Researcher: A histidine sits midway along an exposed strand of our target, a bacterial beta-hydroxyacyl-ACP dehydratase, and an 89-residue minibinder is modelled against that strand.

The target sequence is MNLTRKQIGGLLKIPEKYIVIDKAMYDPDYPNDLKVFKLLDKDDIDFRSHIPDYLVYPDYAVGKIVNQGIRLLVCLLYPDLNDIPAGMIEHIKLRRLLYPNDEIRVFIKKWQDRSRIAKFEIGIENQKGILVYESTVYGTLIKKQDV

The starting binder is QDIEEEVEELLELMKKLGIKKVIIVEFDKEIIEEKSAKLIASIAEEFVDLSEEEGNFIVVIKGYGTPESREKIKQEIIRAFIEFLKKLQ

Modeller: That histidine is target H91. All structures and outcomes here are computed, with binding inferred from predicted complexes rather than measured. Each mutant is compared with the template, the best binder so far.

Researcher: Take E to W at position 8 and K to Y at position 21. Binder E8 forms a salt bridge with target R116 and touches I117; K21 bridges to target E90 and touches M88. Is association disrupted?

Modeller: Yes, it is predicted to be. The mutant finds no reliable placement. Neither aromatic can form a salt bridge, which may explain the loss.

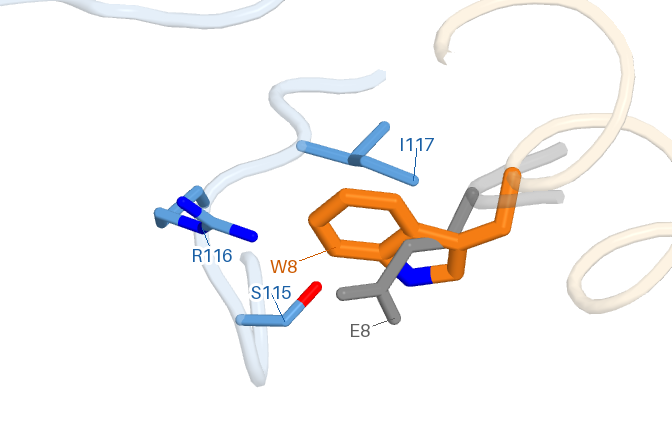
E to W at position 8 near target R116 and I117, with the old side chain gray, the new orange and target residues blue. Each close-up shows one of several predicted models, with close polar atoms joined by dashes; some don't hold up in repeat predictions, and the text doesn't count them.

Researcher: Next are I to V at position 3, K to D at 21, I to V at 31 and K to E at 74. I3 grazes target Y138, I31 lies against target L94, R95 and R96, and K74 contacts target H91 and T136. What is the expected outcome?

Modeller: Probably diminished binding, with an uncertain pose. An aspartate facing target E90 could be repelled, though any of these edits might contribute.

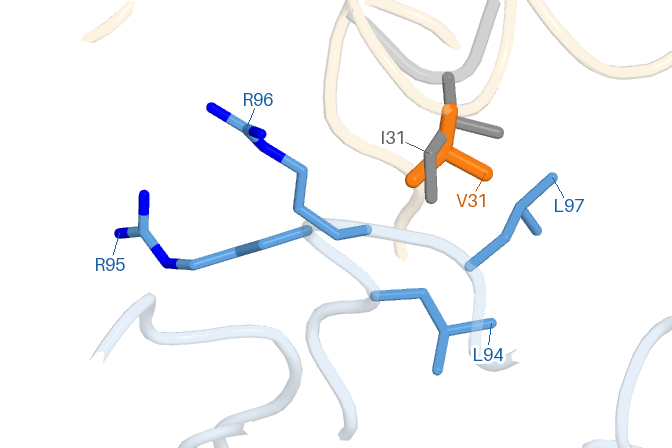
I to V at position 31, with target L94 through L97.

Researcher: Consider D to Y at position 28 and E to R at 46. D28 pairs with target R95 and the L94 backbone; E46 contacts target H50, P58, D59 and Y60. Is this a better binder?

Modeller: No, they are predicted to be on par. Y28 keeps the backbone bond and rests against target K93 and R95, while R46 retains only Y60. The new packing may offset lost polar contacts.

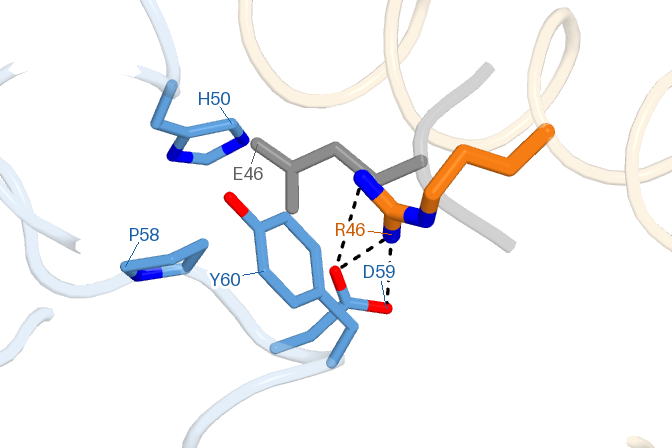
E to R at position 46, with target H50, P58, D59 and Y60.

Researcher: Now take L to Y at position 10, V to N at 22, I to V at 43 and E to K at 71. L10 touches target I89, V22 pairs with the backbone of target M88 and E90, I43 touches target D59, and E71 bridges to target K119. Will it engage more strongly?

Modeller: No, far less strongly by prediction, and without a dependable pose. Asparagine may suit the pairing strand poorly, and K71 puts like charges together, but these effects cannot be separated.

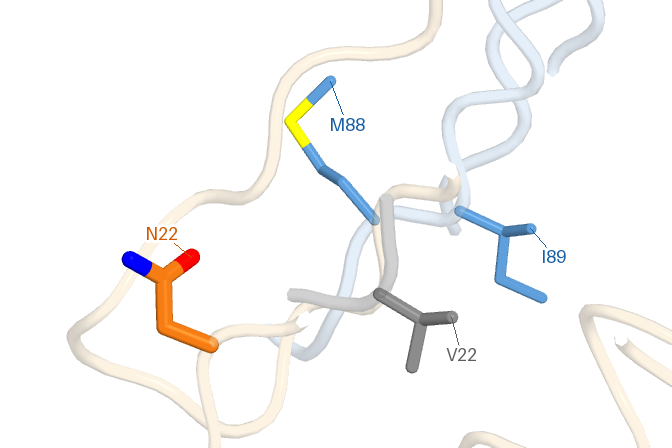
V to N at position 22, overlaid on the template's pose beside target M88 and I89.

Researcher: Would K to Q at position 20, R to D at 70 and I to V at 77 disrupt binding? K20 bonds to the target M88 backbone, R70 bridges to target E134 beside K93, and I77 brushes target H91.

Modeller: Yes, predicted binding is disrupted, and the placement is uncertain. Turning R70 acidic plausibly replaces attraction to target E134 with repulsion.

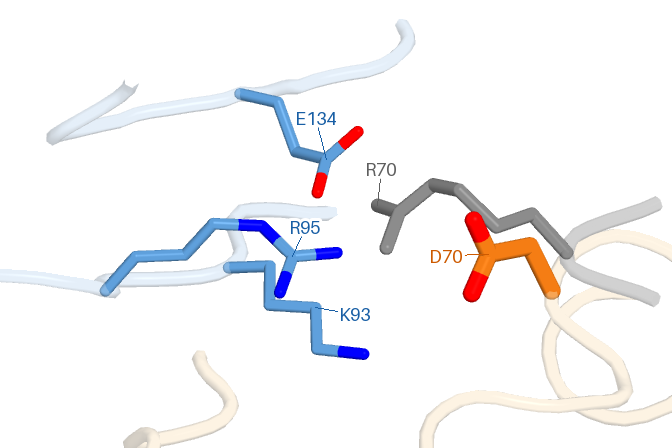
R to D at position 70, with target K93, R95 and E134.

Researcher: Take E to R at position 34 and K to Q at 74. E34 skims target Y99; K74 touches target H91 and hydrogen-bonds to T136. Is association disrupted?

Modeller: No, predicted association is promoted, and this mutant becomes the template. R34 makes no lasting contact, while Q74 hydrogen-bonds to both target H91 and T136. An amide can donate and accept, which may suit that pair, although the edits are not tested separately.

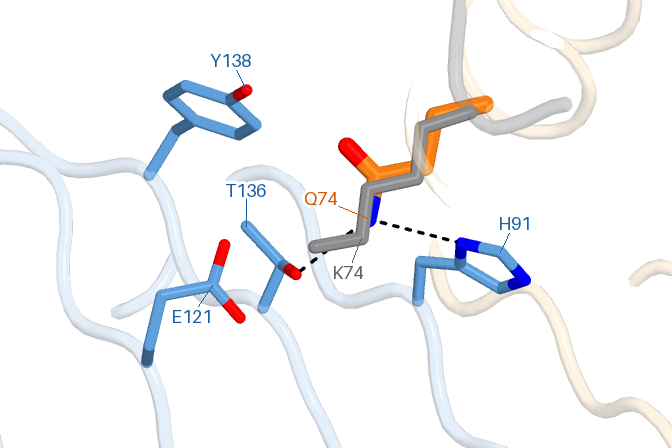
K to Q at position 74, with target H91, T136 and Y138.

Researcher: What is expected from D to V at position 2 and E to M at 46? D2 bridges to target R114; E46 hydrogen-bonds to target H50 and touches Y60.

Modeller: Probably diminished binding. V2 loses contact, and M46 keeps the packing without the hydrogen bond. The earlier R46 also gives up that bond with no net cost, so the lost salt bridge may matter more.

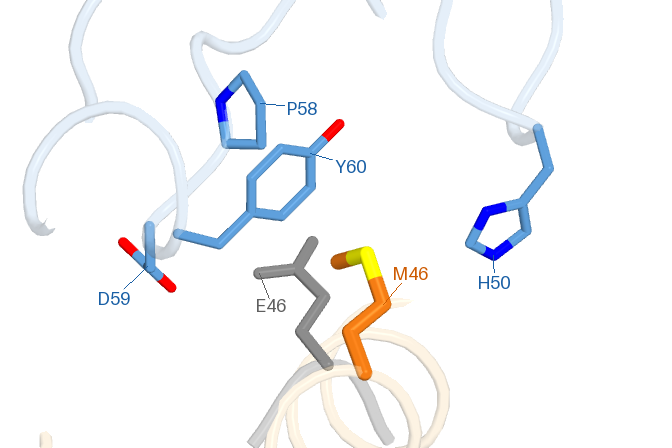
E to M at position 46, with target H50, D59 and Y60.

Researcher: Next are E to M at position 4, L to F at 11 and K to Y at 35. In this template, E4 touches target R114, L11 touches target I89 and I117, and K35 has no consistent partner. Is the mutant a better binder?

Modeller: Yes, it is predicted to be, and it becomes the template. M4 spreads across target Q112, R114, I117 and Y138. F11 extends to target G87, M88 and Y138 through T140. Y35 lies on target L97 and hydrogen-bonds to Y99. Together they probably bury more nonpolar surface.

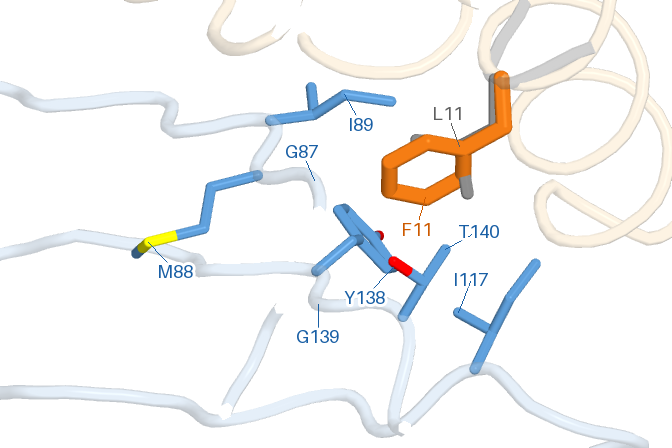
L to F at position 11, with target G87, I89, I117 and Y138.

Researcher: Will V to A at position 22, R to D at 70 and A to R at 80 strengthen engagement? V22 pairs with the target strand, R70 now contacts target H91 and E134 through T136, and A80 has no regular partner.

Modeller: No, predicted engagement is much weaker. A22 keeps its backbone bonds, but neither D70 nor R80 holds a contact, and binder E26 and D28 lose their bridges to target K93. Both mutants carrying D70 fare worse, which casts suspicion on that short acid.

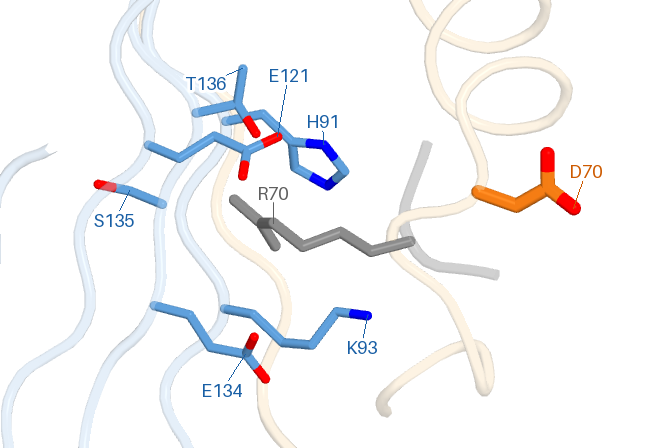
R to D at position 70, with target H91, E134 and T136.

Researcher: Consider K to A at position 20, I to F at 31, L to Y at 50 and E to R at 53. K20 bonds to the target M88 backbone, I31 covers target L94 through L97, L50 touches target Y60, and E53 has no stable contact. Would binding be disrupted?

Modeller: No, modelled binding is enhanced, giving a new template. A20 keeps the backbone bond, F31 covers the same stretch, Y50 adds target K64, and R53 grazes target Y60. The larger rings may pack more fully, though no edit earns individual credit.

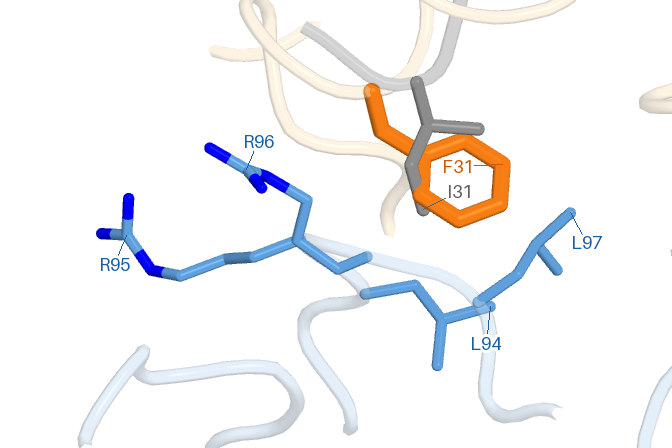
I to F at position 31, with target L94 through L97.

Researcher: Do E to V at position 26 and Q to T at 74 disrupt association? E26 hydrogen-bonds to target H91 and bridges to K93; Q74 now bonds to target H91, T136 and Y138.

Modeller: Yes, association is predicted to suffer. V26 keeps its backbone pairing but loses both polar side-chain contacts, and T74 reaches only target H91. Thinning this polar network is the likely cost.

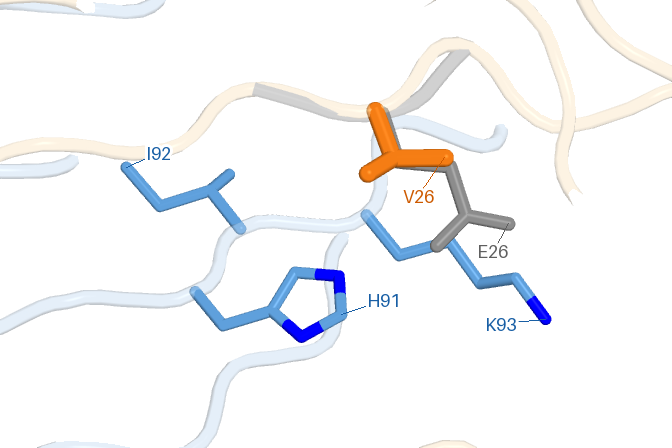
E to V at position 26, with target H91, I92 and K93.

Researcher: What about L to M at position 10, D to M at 28 and Y to D at 50? L10 touches target I89, D28 bridges to target K93 and R95, and Y50 rests on target Y60 and K64.

Modeller: Probably greatly diminished binding, with no trustworthy pose. Both salt bridges and an aromatic ring are removed. The earlier mutant with Y28 holds level, so losing that acid may not be the whole explanation.

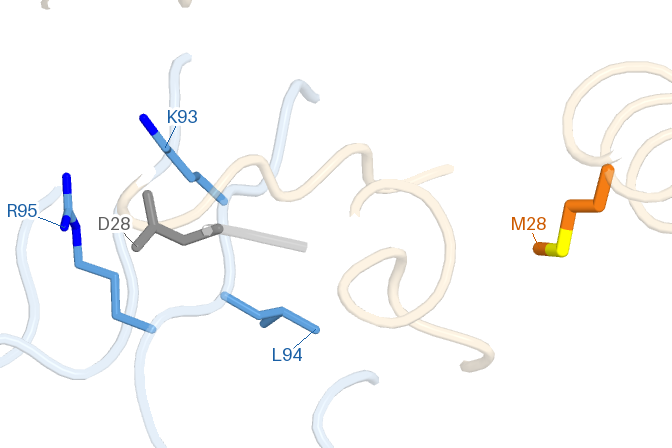
D to M at position 28, overlaid on the template's pose beside target K93, L94 and R95.

Researcher: Take I to L at position 3 and V to A at 22. I3 just reaches target Y138, and V22 pairs with the backbone of target M88 and E90. Is this a better binder?

Modeller: Yes, by prediction, and it becomes the template. Both positions keep their contacts, so these do not explain the gain. Elsewhere, binder R70 and I73 settle against target H91, and binder I78 against target I89, suggesting a subtle repositioning. A22 is therefore unlikely to explain the earlier loss alone.

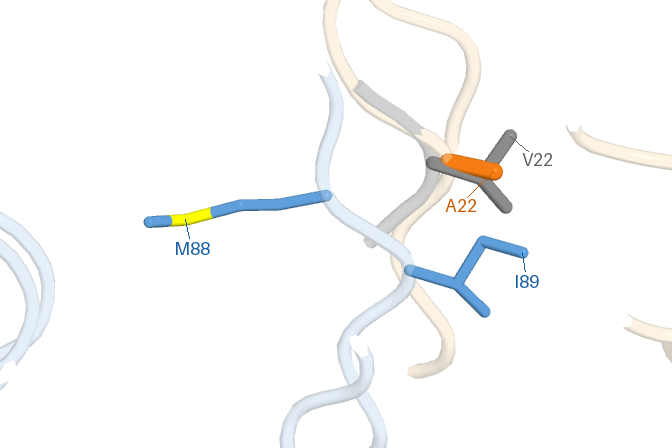
V to A at position 22, with target M88 and I89.

Researcher: Will V to N at position 7 and I to V at 73 strengthen engagement? V7 sits against target I117 and Y138, and I73 against target H91.

Modeller: No, it is modelled as far weaker. N7 retains only Y138, V73 loses contact, and binder E26 and Q74 lose their hydrogen bonds to target H91. A polar group in a hydrophobic patch and reduced support around the histidine could both contribute.

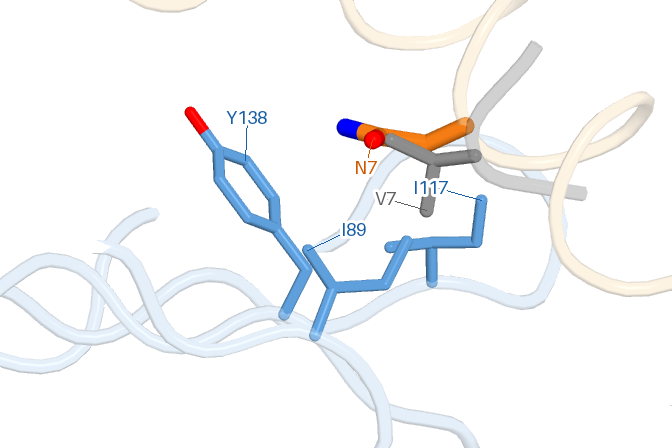
V to N at position 7, with target I89, I117 and Y138.

Researcher: Would L to Y at position 3, R to F at 34 and Q to S at 74 disrupt binding? L3 brushes target Y138, R34 lies against target R96, and Q74 bonds to target H91, T136 and Y138.

Modeller: Yes, predicted binding is severely disrupted. Y3 loses contact, F34 still touches R96, and S74 bonds only to H91. Like threonine, serine seems too short to span glutamine's partners.

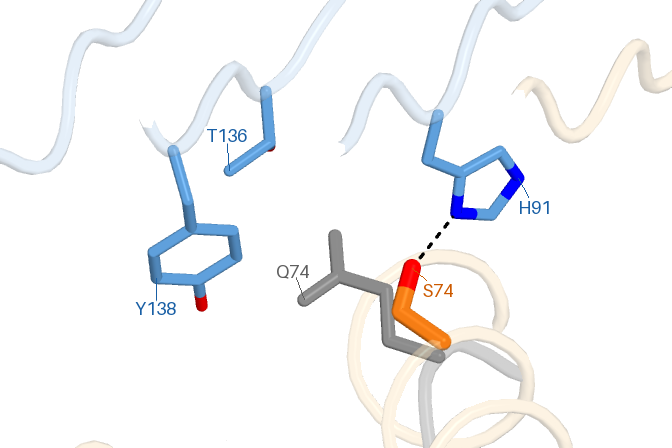
Q to S at position 74, with target H91, T136 and Y138.

Researcher: Do I to N at position 23 and R to F at 53 disrupt association? I23 only skims target E90 and I92, and R53 target Y60.

Modeller: Yes, badly, according to the prediction. N23 grazes E90 and F53 has no lasting partner. Such light contacts hardly explain the drop; asparagine may unsettle the binder's strand, as suspected at position 22.

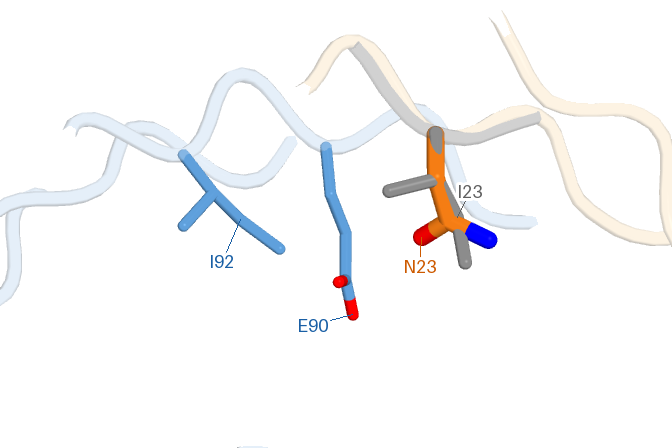
I to N at position 23, with target E90 and I92.

Researcher: What is expected from K to A at position 21, E to D at 26 and A to K at 37? K21 bridges to target E90 and touches M88, E26 holds target H91 and K93, and A37 has no steady partner.

Modeller: Probably diminished binding. D26 preserves the glutamate's contacts and K37 gains none, while A21 loses the bridge and merely brushes M88. Every mutant replacing K21 fares worse, which suggests the lysine matters.

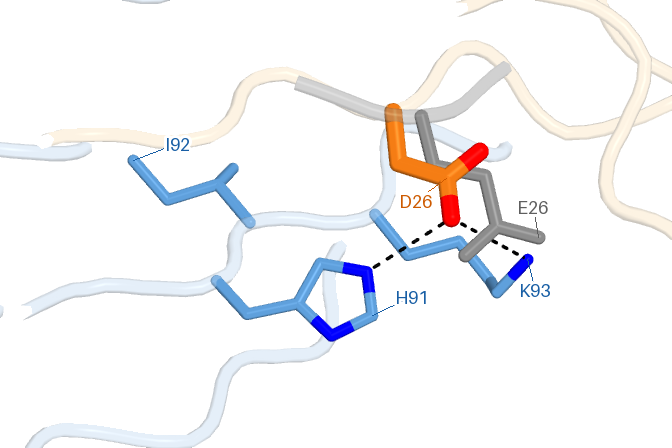
E to D at position 26, with target H91, I92 and K93.

Researcher: Consider F to L at position 11 and A to K at 20, both reversions. F11 covers the patch around target I89, I117 and Y138; A20 bonds to the target M88 backbone. Is this a better binder?

Modeller: No, they are predicted to be on par, so the template stays. L11 covers less but keeps target I89 and I117, and K20 keeps the backbone bond. Leucine apparently suffices, so phenylalanine's extra reach may contribute little to the earlier gain.

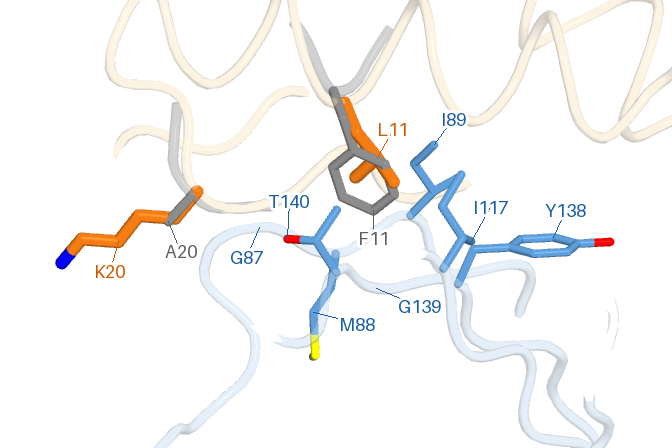
F to L at position 11 and A to K at 20, with target M88, I89, I117 and Y138.

Researcher: Which design comes out best overall?

Modeller: The current template, which has a confidently modelled interface and far better predicted binding than the start. It carries L3, M4, F11, A20, A22, F31, R34, Y35, Y50, R53 and Q74.

Its sequence is QDLMEEVEELFELMKKLGIAKAIIVEFDKEFIERYSAKLIASIAEEFVDYSEREGNFIVVIKGYGTPESREKIQQEIIRAFIEFLKKLQ

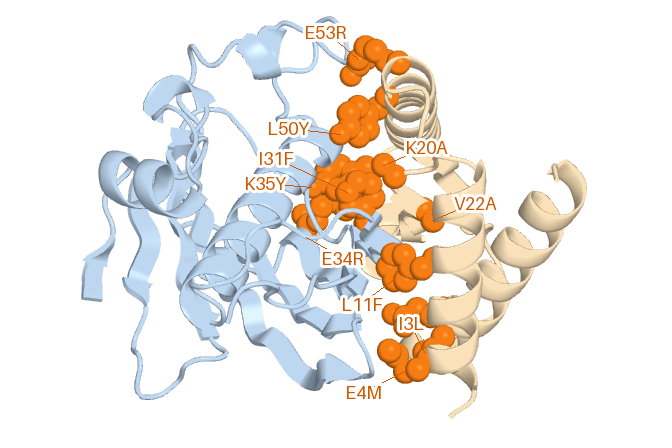
The final complex, with the target pale blue, the binder pale orange and side chains that differ from the start as orange spheres.

Researcher: What does this target want from a binder?

Modeller: The predictions favor backbone pairing from binder positions 20 to 28 along target M88 to L94, with K21 facing target E90 and an acid at 26 meeting target H91 and K93. Around that histidine they favor Q74, I73 and R70, the arginine reaching the target's nearby glutamates.

On one flank, they favor hydrophobic side chains at binder 4, 7 and 11 over the patch formed by target I89, I117 and Y138, with leucine or phenylalanine serving at 11. On the other, they favor aromatics at binder 31, 35 and 50 against target L94 to L97 and Y60.

They disfavor mutants with asparagine at binder 7, 22 or 23, aspartate at 70, a short side chain at 74, or a replacement for K21. Since the edits come in groups, these preferences remain inferences about each position.